Mutating a minibinder against a TetR/AcrR family regulator

The target is a TetR/AcrR family transcriptional regulator from Actinomycetes. Its binding site is almost entirely helical and mixes hydrophobic side chains with polar and charged ones.

Target sequence: MSPAPQSATTSPRGDRRREAILTALDERLRTTALDDISVADLTEAAGITRSAFYFYFESKAAAVTMLLVVVNTEALKATDMIINGPGMFRPRVTSALELLVHRVLASEHIYRALLTARTQHEPTREIWDAGRRTMATSIAEFIRAEREAGRAPEGVDASALAEGLIHINETVLERVVYHQEAPREQLLATAADMWVRTVYGRPGPEVDAGPSPTTTTADTADTDTDSATVTTFESATQPGRTS

The binder is a 73-residue miniprotein with two helices joined by a loop.

Starting sequence: SSDDDSTKEIAALEKLEDNVSALMLAILEDVSKKITKAAMSEEGKQLHSLYKGLVEKMGEIRKVFPELISERR

In silico complex, binder last:
Amino acid sequence: MSPAPQSATTSPRGDRRREAILTALDERLRTTALDDISVADLTEAAGITRSAFYFYFESKAAAVTMLLVVVNTEALKATDMIINGPGMFRPRVTSALELLVHRVLASEHIYRALLTARTQHEPTREIWDAGRRTMATSIAEFIRAEREAGRAPEGVDASALAEGLIHINETVLERVVYHQEAPREQLLATAADMWVRTVYGRPGPEVDAGPSPTTTTADTADTDTDSATVTTFESATQPGRTS
Amino acid sequence: SSDDDSTKEIAALEKLEDNVSALMLAILEDVSKKITKAAMSEEGKQLHSLYKGLVEKMGEIRKVFPELISERR
């Protein structure tokens, strides 16, 4: 006969209270860091008691965690777009990162709060890490497949490269939510260049432009690949610098 | 012959991989929306556990298909 959380979460009154808490939290996060928001401020703004707050959420960090699964899902979708999407690789990376940034910027205050919450709330951290591991696995298998097909060079362990690519993406997201002074287009172009170089690098023999990286639909990608070279050699092995 | 059969089987596996990936992403998206509505109720905690498990399973599936395809080459 206790007011089970399930019955409270399915009632119209329970739904309204939960939404009021999340709305109040969303509003406060626009101007105040998660650590600086008291539960008392939140309950006052939402018009509820502290007991009602804790009936729905273990903590303010737990309340923010609900949005982590949305962001994590968008990151997984962006990764899938990069590795399985249609078209040339560089445009796929650019489009996927633009979309991911757009989704994060729609709620940048929430993303900042998630960065805090993962240090304070183990379930948040566990989902964050599971998402990162799955993205790393997916990217590593993509790199291995590209190497087996002869389109990507052998080299550094594919799993290590995949971890690096995830860190590049996380850095992009952090820059756009904390340091908005940097030109976003340049940041995204740089990240896409690093993706292309990490996976395809200096493709095998630079003098052999095989069919895989030079398909007829790839004129822009070839140009992008050439323009993407922050050359690893500052010398004559930099065809992109001479074009 | 056998080369043609292998090529058809590999193409079928690649299509299955794409379909499974698209399905897993669609399920993850649906579960994430349900989590937003369920909050930290017992249902919400179960949905969080399901979400994490599905994410991990997606990673496992990403390892399996390349191996299956390689075996057919």
């Amino acid at each position: 006969m206790s007011p089970a959380p399930q019955s409270a979460t399915t009632s119209p009154r329970g739904d309204r209270r939960r939404e009021a808490i999340l709305t109040a939290l969303d509003e406060r996060l626009r101007t105040t860091a998660l650590d600086d928001i008291s539960v008392a401020d939140l309950t006052e703004a939402a018009g509820i008691t502290r007991s009602a707050f804790y009936f729905y959420f273990e903590s303010k960090a737990a309340a923010v965690t609900m949005l982590l699964v949305v962001v994590n899902t968008e990151a997984l979708k962006a990764t899938d777009m990069i590795i399985n999407g249609p078209g040339m690789f560089r445009p796929r990376v650019t489009s996927a990162l633009e979309l991911l940034v757009h989704r994060v910027l729609a709620s940048e205050h929430i993303y900042r709060a998630l960065l805090t919450a993962r240090t304070q709330h183990e379930p948040t951290r566990e989902i964050w890490d599971a998402g990162r591991r799955t993205m790393a696995t997916s990217i590593a298998e993509f790199i291995r497949a590209e190497r087996e097909a002869g389109r990507a060079p052998e080299g550094v362990d594919a799993s290590a490269l995949a971890e690096g690519l995830i860190h590049i993406n996380e850095t992009v997201l952090e820059r756009v939510v904390y340091h908005q002074e940097a030109p976003r287009e340049q940041l995204l172009a740089t990240a896409a260049d690093m993706w292309v170089r990490t996976v395809y690098g200096r493709p095998g023999p630079e003098v052999d432009a095989g069919p895989s990286p030079t398909t007829t639909t790839a004129d822009t990608a070839d140009t992008d690949t050439d323009s993407a070279t922050v050359t690893t050699f500052e010398s004559a092995t930099q065809p992109g610098r001479t074009s | 012959s056998s080369d043609d059969d292998s090529t058809k089987e590999i193409a079928a596996l690649e299509k299955l991989e794409d379909n499974v990936s698209a399905l897993m992403l669609a399920i993850l998206e649906d579960v994430s929306k349900k989590i937003t509505k369920a909050a930290m109720s017992e249902e919400g905690k179960q949905l969080h556990s399901l979400y994490k498990g599905l994410v991990e399973k997606m990673g496992e599936i990403r390892k399996v298909f390349p191996e299956l395809i390689s075996e057919r080459r």

Structures and outcomes alike are computed: each verdict comes from a model's assessment of the predicted interface, not from an assay. Each mutant is made from, and compared with, the best design so far, called the working design. All mutations are in the binder.

1. Tighter or looser binding after M40G? Prediction: much tighter. In the binder's loop, M40 rests against target F57 and A62 and forms a backbone-to-backbone hydrogen bond with target Y56. Glycine gives up these contacts and only grazes target R18, Y56 and F57, while binder K52 gains packing against target I127. Removing the side chain may let the loop bend more freely and the binder settle better elsewhere. M40G joins the working design.

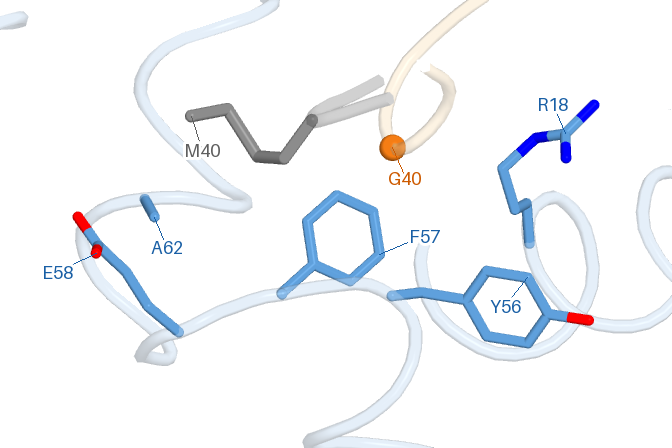
M40G, with the old side chain in gray, the new residue in orange, and target R18, Y56, F57, E58 and A62 in blue. Throughout, dashed lines are the polar contacts of just the one model drawn; the text follows the consensus of the predictions, so the two can differ.

2. Would the Y51R mutant bind the target less well than the working design? Prediction: yes, far less well. Y51, on the binder's second helix, lies against target V69 and I127 and hydrogen-bonds to target N72 and T73 and to the backbone of V69 and T73. The mutant cannot be placed reliably on the target, so its contacts are unknown. A flexible, charged arginine is probably a poor substitute for a ring that both packs and holds a hydroxyl in position. Y51 stays.

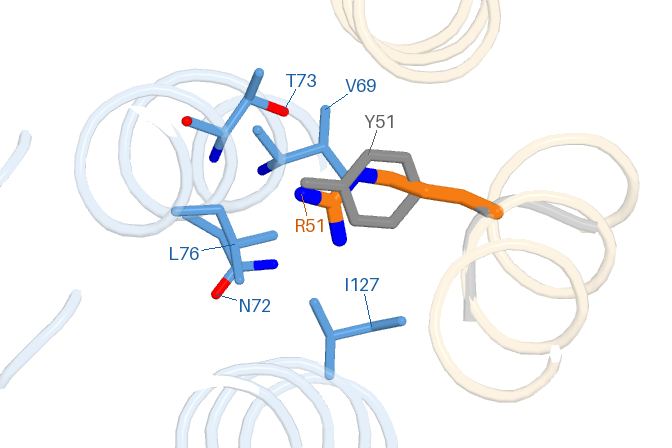
Y51R laid onto the working design's pose, with target V69, N72, T73, L76 and I127.

3. Does G40L hurt binding? Prediction: yes, it hurts badly. The binder's loop glycine sits lightly beside target R18, Y56 and F57, and with leucine there the model finds no dependable binding arrangement. A branched side chain may crowd this corner, or the loop may need a backbone shape that glycine adopts more easily. G40 is kept.

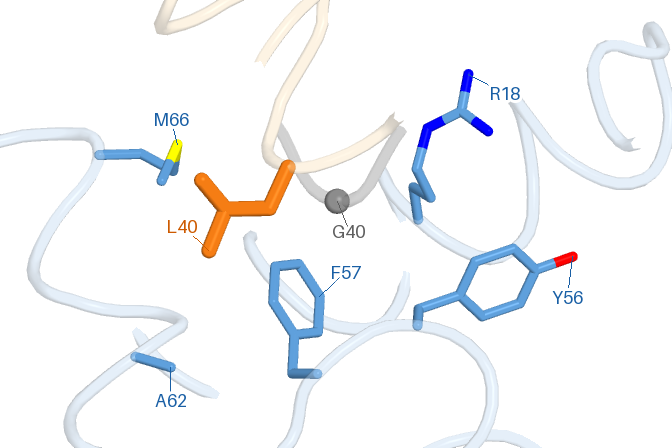
G40L superimposed on the working design's pose, near target R18, Y56, F57, A62 and M66.

4. Tighter or looser binding after S32A/R62D/P66S? Prediction: much looser. S32, on the binder's first helix, touches target V69. On the second helix, R62 forms a salt bridge with target D80 and a hydrogen bond with target S138, and P66 leans on target E141. The mutant's placement is too uncertain to read. Aspartate at 62 would plausibly repel target D80, but with the mutations made together, none can be assigned the loss. All are discarded.

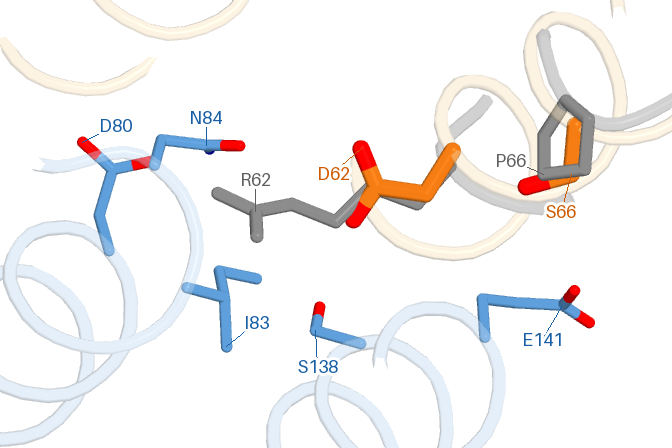
R62D and P66S laid onto the working design's pose, with target D80, I83, N84, S138 and E141.

5. Would the S32D/A38Y/E42Q mutant bind less well than the working design? Prediction: yes, by a wide margin. On the binder's first helix, S32 meets target V69 and A38 just brushes target R18, while E42, on the second, has no consistent target partner. No trustworthy complex emerges for the mutant. A charge beside hydrophobic V69 could be costly, as could a large ring near R18, but these effects cannot be separated. The working design is unchanged.

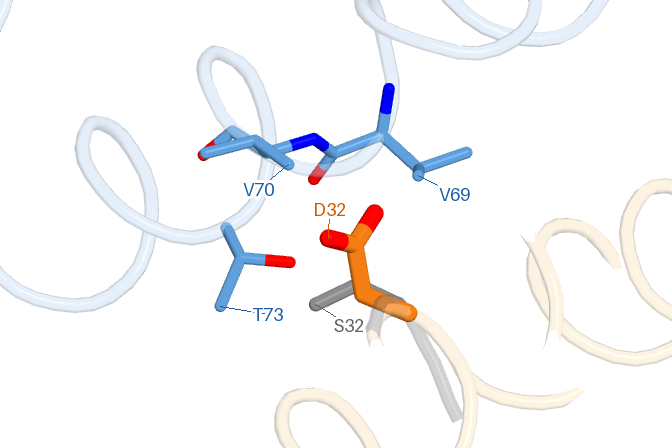
S32D overlaid on the working design's pose, beside target V69, V70 and T73.

6. Does G40Q hurt binding? Prediction: yes, severely. Glycine's light contact with target R18, Y56 and F57 gives way to a complex that cannot be modelled with confidence. Polar glutamine, like hydrophobic leucine and methionine, fares far worse than glycine, which suggests that size or backbone freedom matters more than polarity at this loop position. G40 stays.

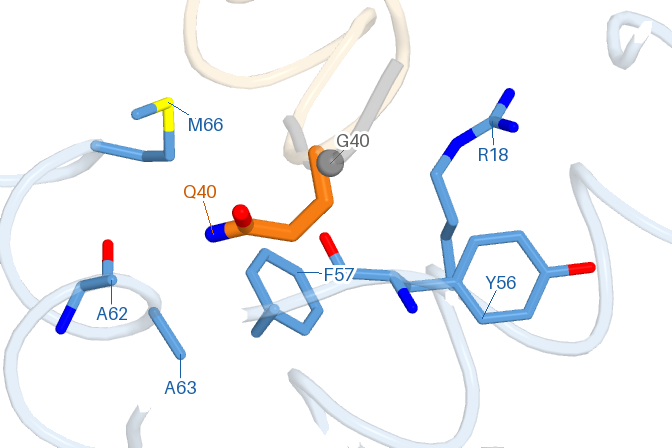
G40Q laid onto the working design's pose, among target R18, Y56, F57, A62, A63 and M66.

7. Tighter or looser binding after T36V? Prediction: tighter. Near the end of the binder's first helix, T36 only skims target M66, L67 and V70, whereas valine packs against L67. Valine has nearly the shape of threonine, with a methyl in place of the hydroxyl, so it probably suits this hydrophobic patch without needing extra room. T36V is carried forward.

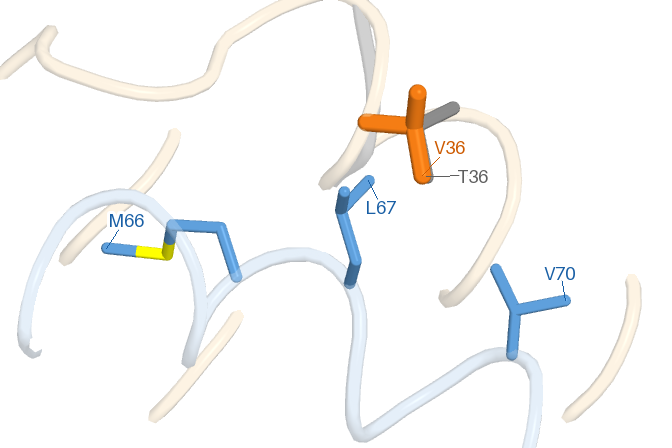
T36V beside target M66, L67 and V70.

8. Would the K63H mutant bind less well than the working design? Prediction: yes, less well. K63, on the binder's second helix, rests on target T137. Histidine keeps that contact and adds packing and a hydrogen bond with target E141, so the contacts do not explain the decline. Lysine's positive charge might be useful near that glutamate, although no salt bridge is seen. K63 is retained.

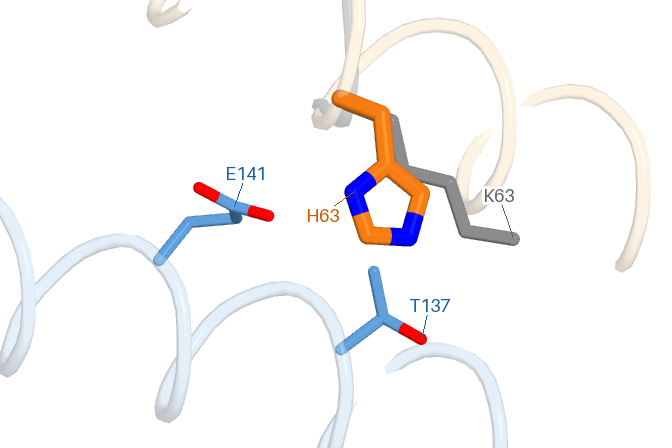
K63H with target T137 and E141.

9. Does Y51F hurt binding? Prediction: yes, it hurts greatly. Phenylalanine preserves the ring's packing against target V69 and N72, but the hydrogen bonds to target N72 and T73 and to the backbone of V69 and T73 disappear. Since only a hydroxyl is removed, the result points to these polar contacts as an anchor for the binder's second helix. Y51 remains.

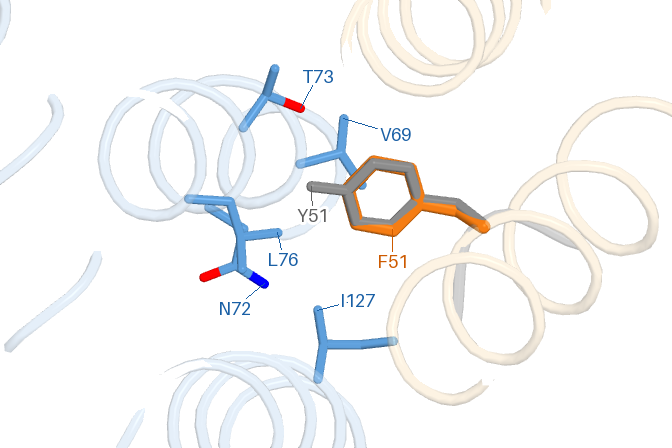
Y51F among target V69, N72, T73, L76 and I127.

10. Tighter or looser binding after S41Y/R62Q/S70H? Prediction: far looser. In the binder's loop, S41 lies against target R18, whereas tyrosine only brushes target F55, Y56 and E58. On the second helix, R62 simply packs against target S138 in this model of the working design, and glutamine adds a hydrogen bond to it. Histidine at 70 turns a faint contact with target E148 into a hydrogen bond. Elsewhere, binder A39 loses its backbone hydrogen bond to target R18 and its packing against target M66, while the backbone of binder V36 picks up a bond to R18. A disturbed loop may outweigh the new bonds, though no single mutation is isolated. None is kept.

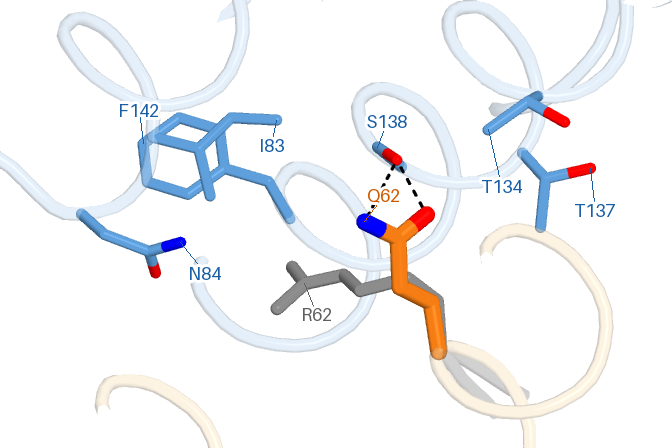
R62Q with target I83, N84, T134, T137, S138 and F142.

11. Would the T7K/M58L/P66G mutant bind less well than the working design? Prediction: no, it would bind better. Position 7, early in the binder's first helix, makes no lasting target contact with either side chain. On the second helix, leucine at 58 sits against target T134 as methionine does, and glycine at 66 retains only a trace of proline's contact with target E141. Binder K63 also loses its packing against target T137. These contacts offer no clear reason for the gain, and the credit belongs to the set. All three mutations enter the working design.

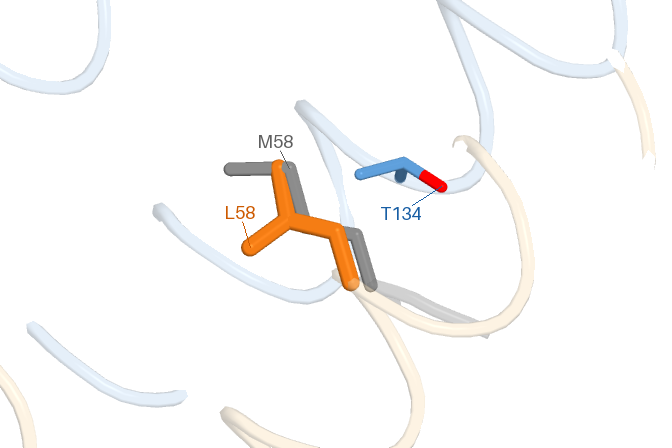
M58L next to target T134.

12. Does S32L hurt binding? Prediction: yes, a great deal. Serine on the binder's first helix touches target V69, and leucine reaches target V70 and T73 as well. However, binder V36 loses its packing against target L67, and binder K52 loses its packing against target I127. Binder E29 is no longer close to the like charge of target E74, but any relief appears insufficient. The larger side chain probably acts as a wedge between the helices of binder and target. S32 stays.

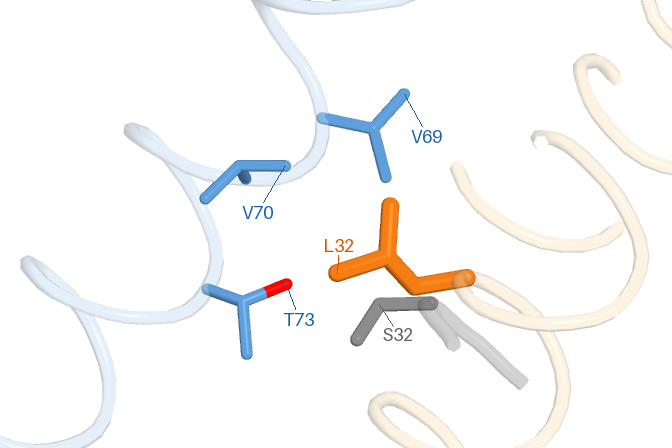
S32L facing target V69, V70 and T73.

13. Tighter or looser binding after S32Q? Prediction: much looser. Glutamine extends serine's contact with target V69 to V70, and again binder V36 comes away from target L67. The same loss with a polar and a hydrophobic replacement suggests that bulk is the problem at position 32. The serine is kept.

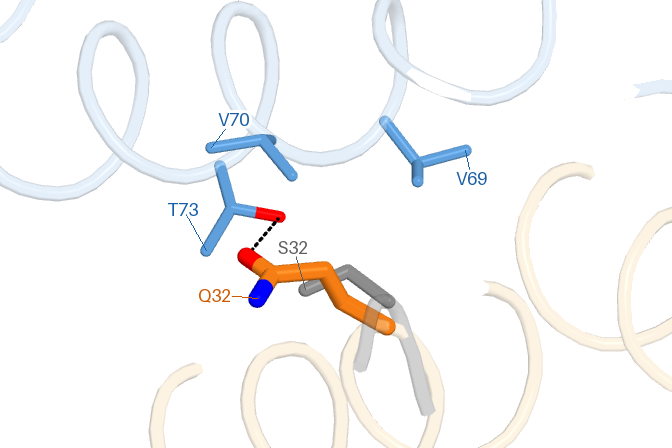
S32Q alongside target V69, V70 and T73.

14. Would the R62H mutant bind less well than the working design? Prediction: yes, less well. Here R62, on the binder's second helix, forms a salt bridge with target D80 and both packs against and hydrogen-bonds to target S138. Histidine preserves the S138 contacts but loses the bridge. Being shorter and mostly neutral, it is probably a poorer partner for the aspartate. R62 remains.

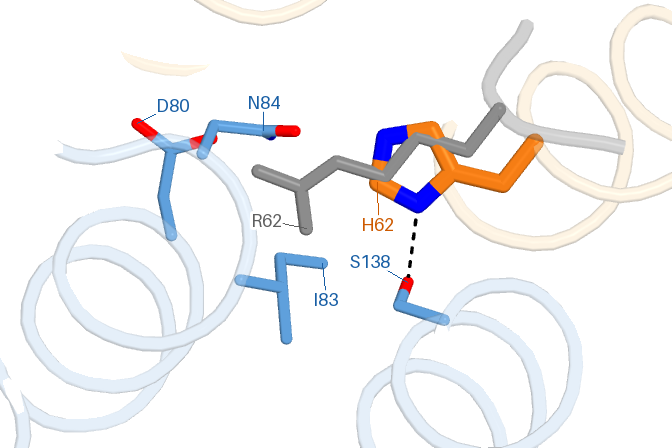
R62H with target D80, I83, N84 and S138.

15. Does R73M hurt binding? Prediction: no, binding is essentially unchanged. R73, the binder's last residue, lies against target E148 and forms a salt bridge with it. Methionine keeps only the packing. An ion pair at a chain end, where motion and water can compete with it, may contribute little. With no clear gain, R73M is not adopted.

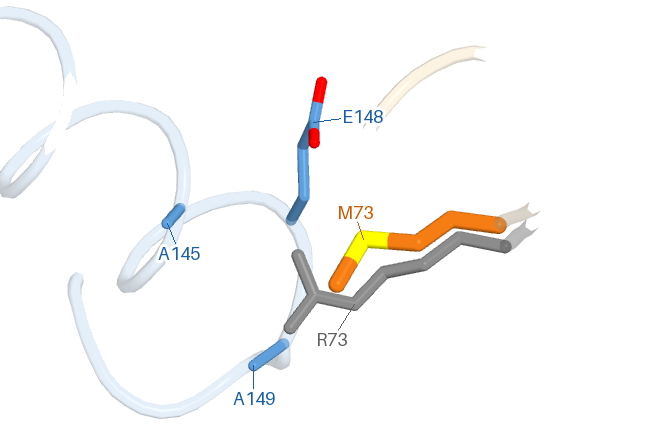
R73M near target A145, E148 and A149.

16. Tighter or looser binding after R62K? Prediction: neither, really. Lysine keeps the salt bridge with target D80 and gives up the contacts with target S138, while binder I35 gains packing against target M66. Histidine makes the opposite trade and fares worse, so the positive charge facing D80 seems to matter more than the hold on S138. The working design keeps R62.

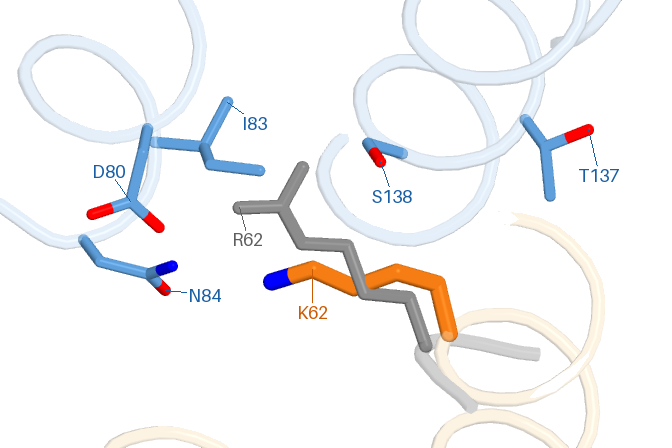
R62K with target D80, I83, N84, T137 and S138.

The best design overall is mutant 11, which carries T7K/T36V/M40G/M58L/P66G and is predicted to bind far better than the starting design.

Final sequence: SSDDDSKKEIAALEKLEDNVSALMLAILEDVSKKIVKAAGSEEGKQLHSLYKGLVEKLGEIRKVFGELISERR

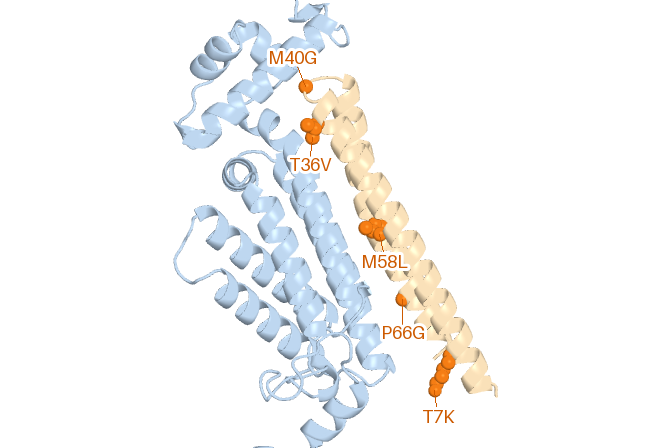
The whole final complex, with the target in pale blue, the binder in pale orange, and the side chains that differ from the start as orange spheres.

What this target wants from a binder, according to the predictions, begins with tyrosine at binder position 51, its ring against target V69 and its hydroxyl available for hydrogen bonds around target N72 and T73. The predictions also favor glycine at 40 in the loop beside target Y56 and F57, a small residue such as serine at 32 against target V69, and a compact hydrophobic valine at 36 against target L67. At 62 they favor a long, positive side chain, arginine or lysine, that can reach target D80. Binder K7, L58 and G66 are favored as a group, while the charge at 73 appears dispensable.

The predictions argue against phenylalanine or arginine at binder position 51, bulky side chains at 32 or 40, and histidine at 62 or 63. They also discourage judging a side chain by its added contacts alone, since a larger residue can touch more of this target while costing the binder its fit elsewhere.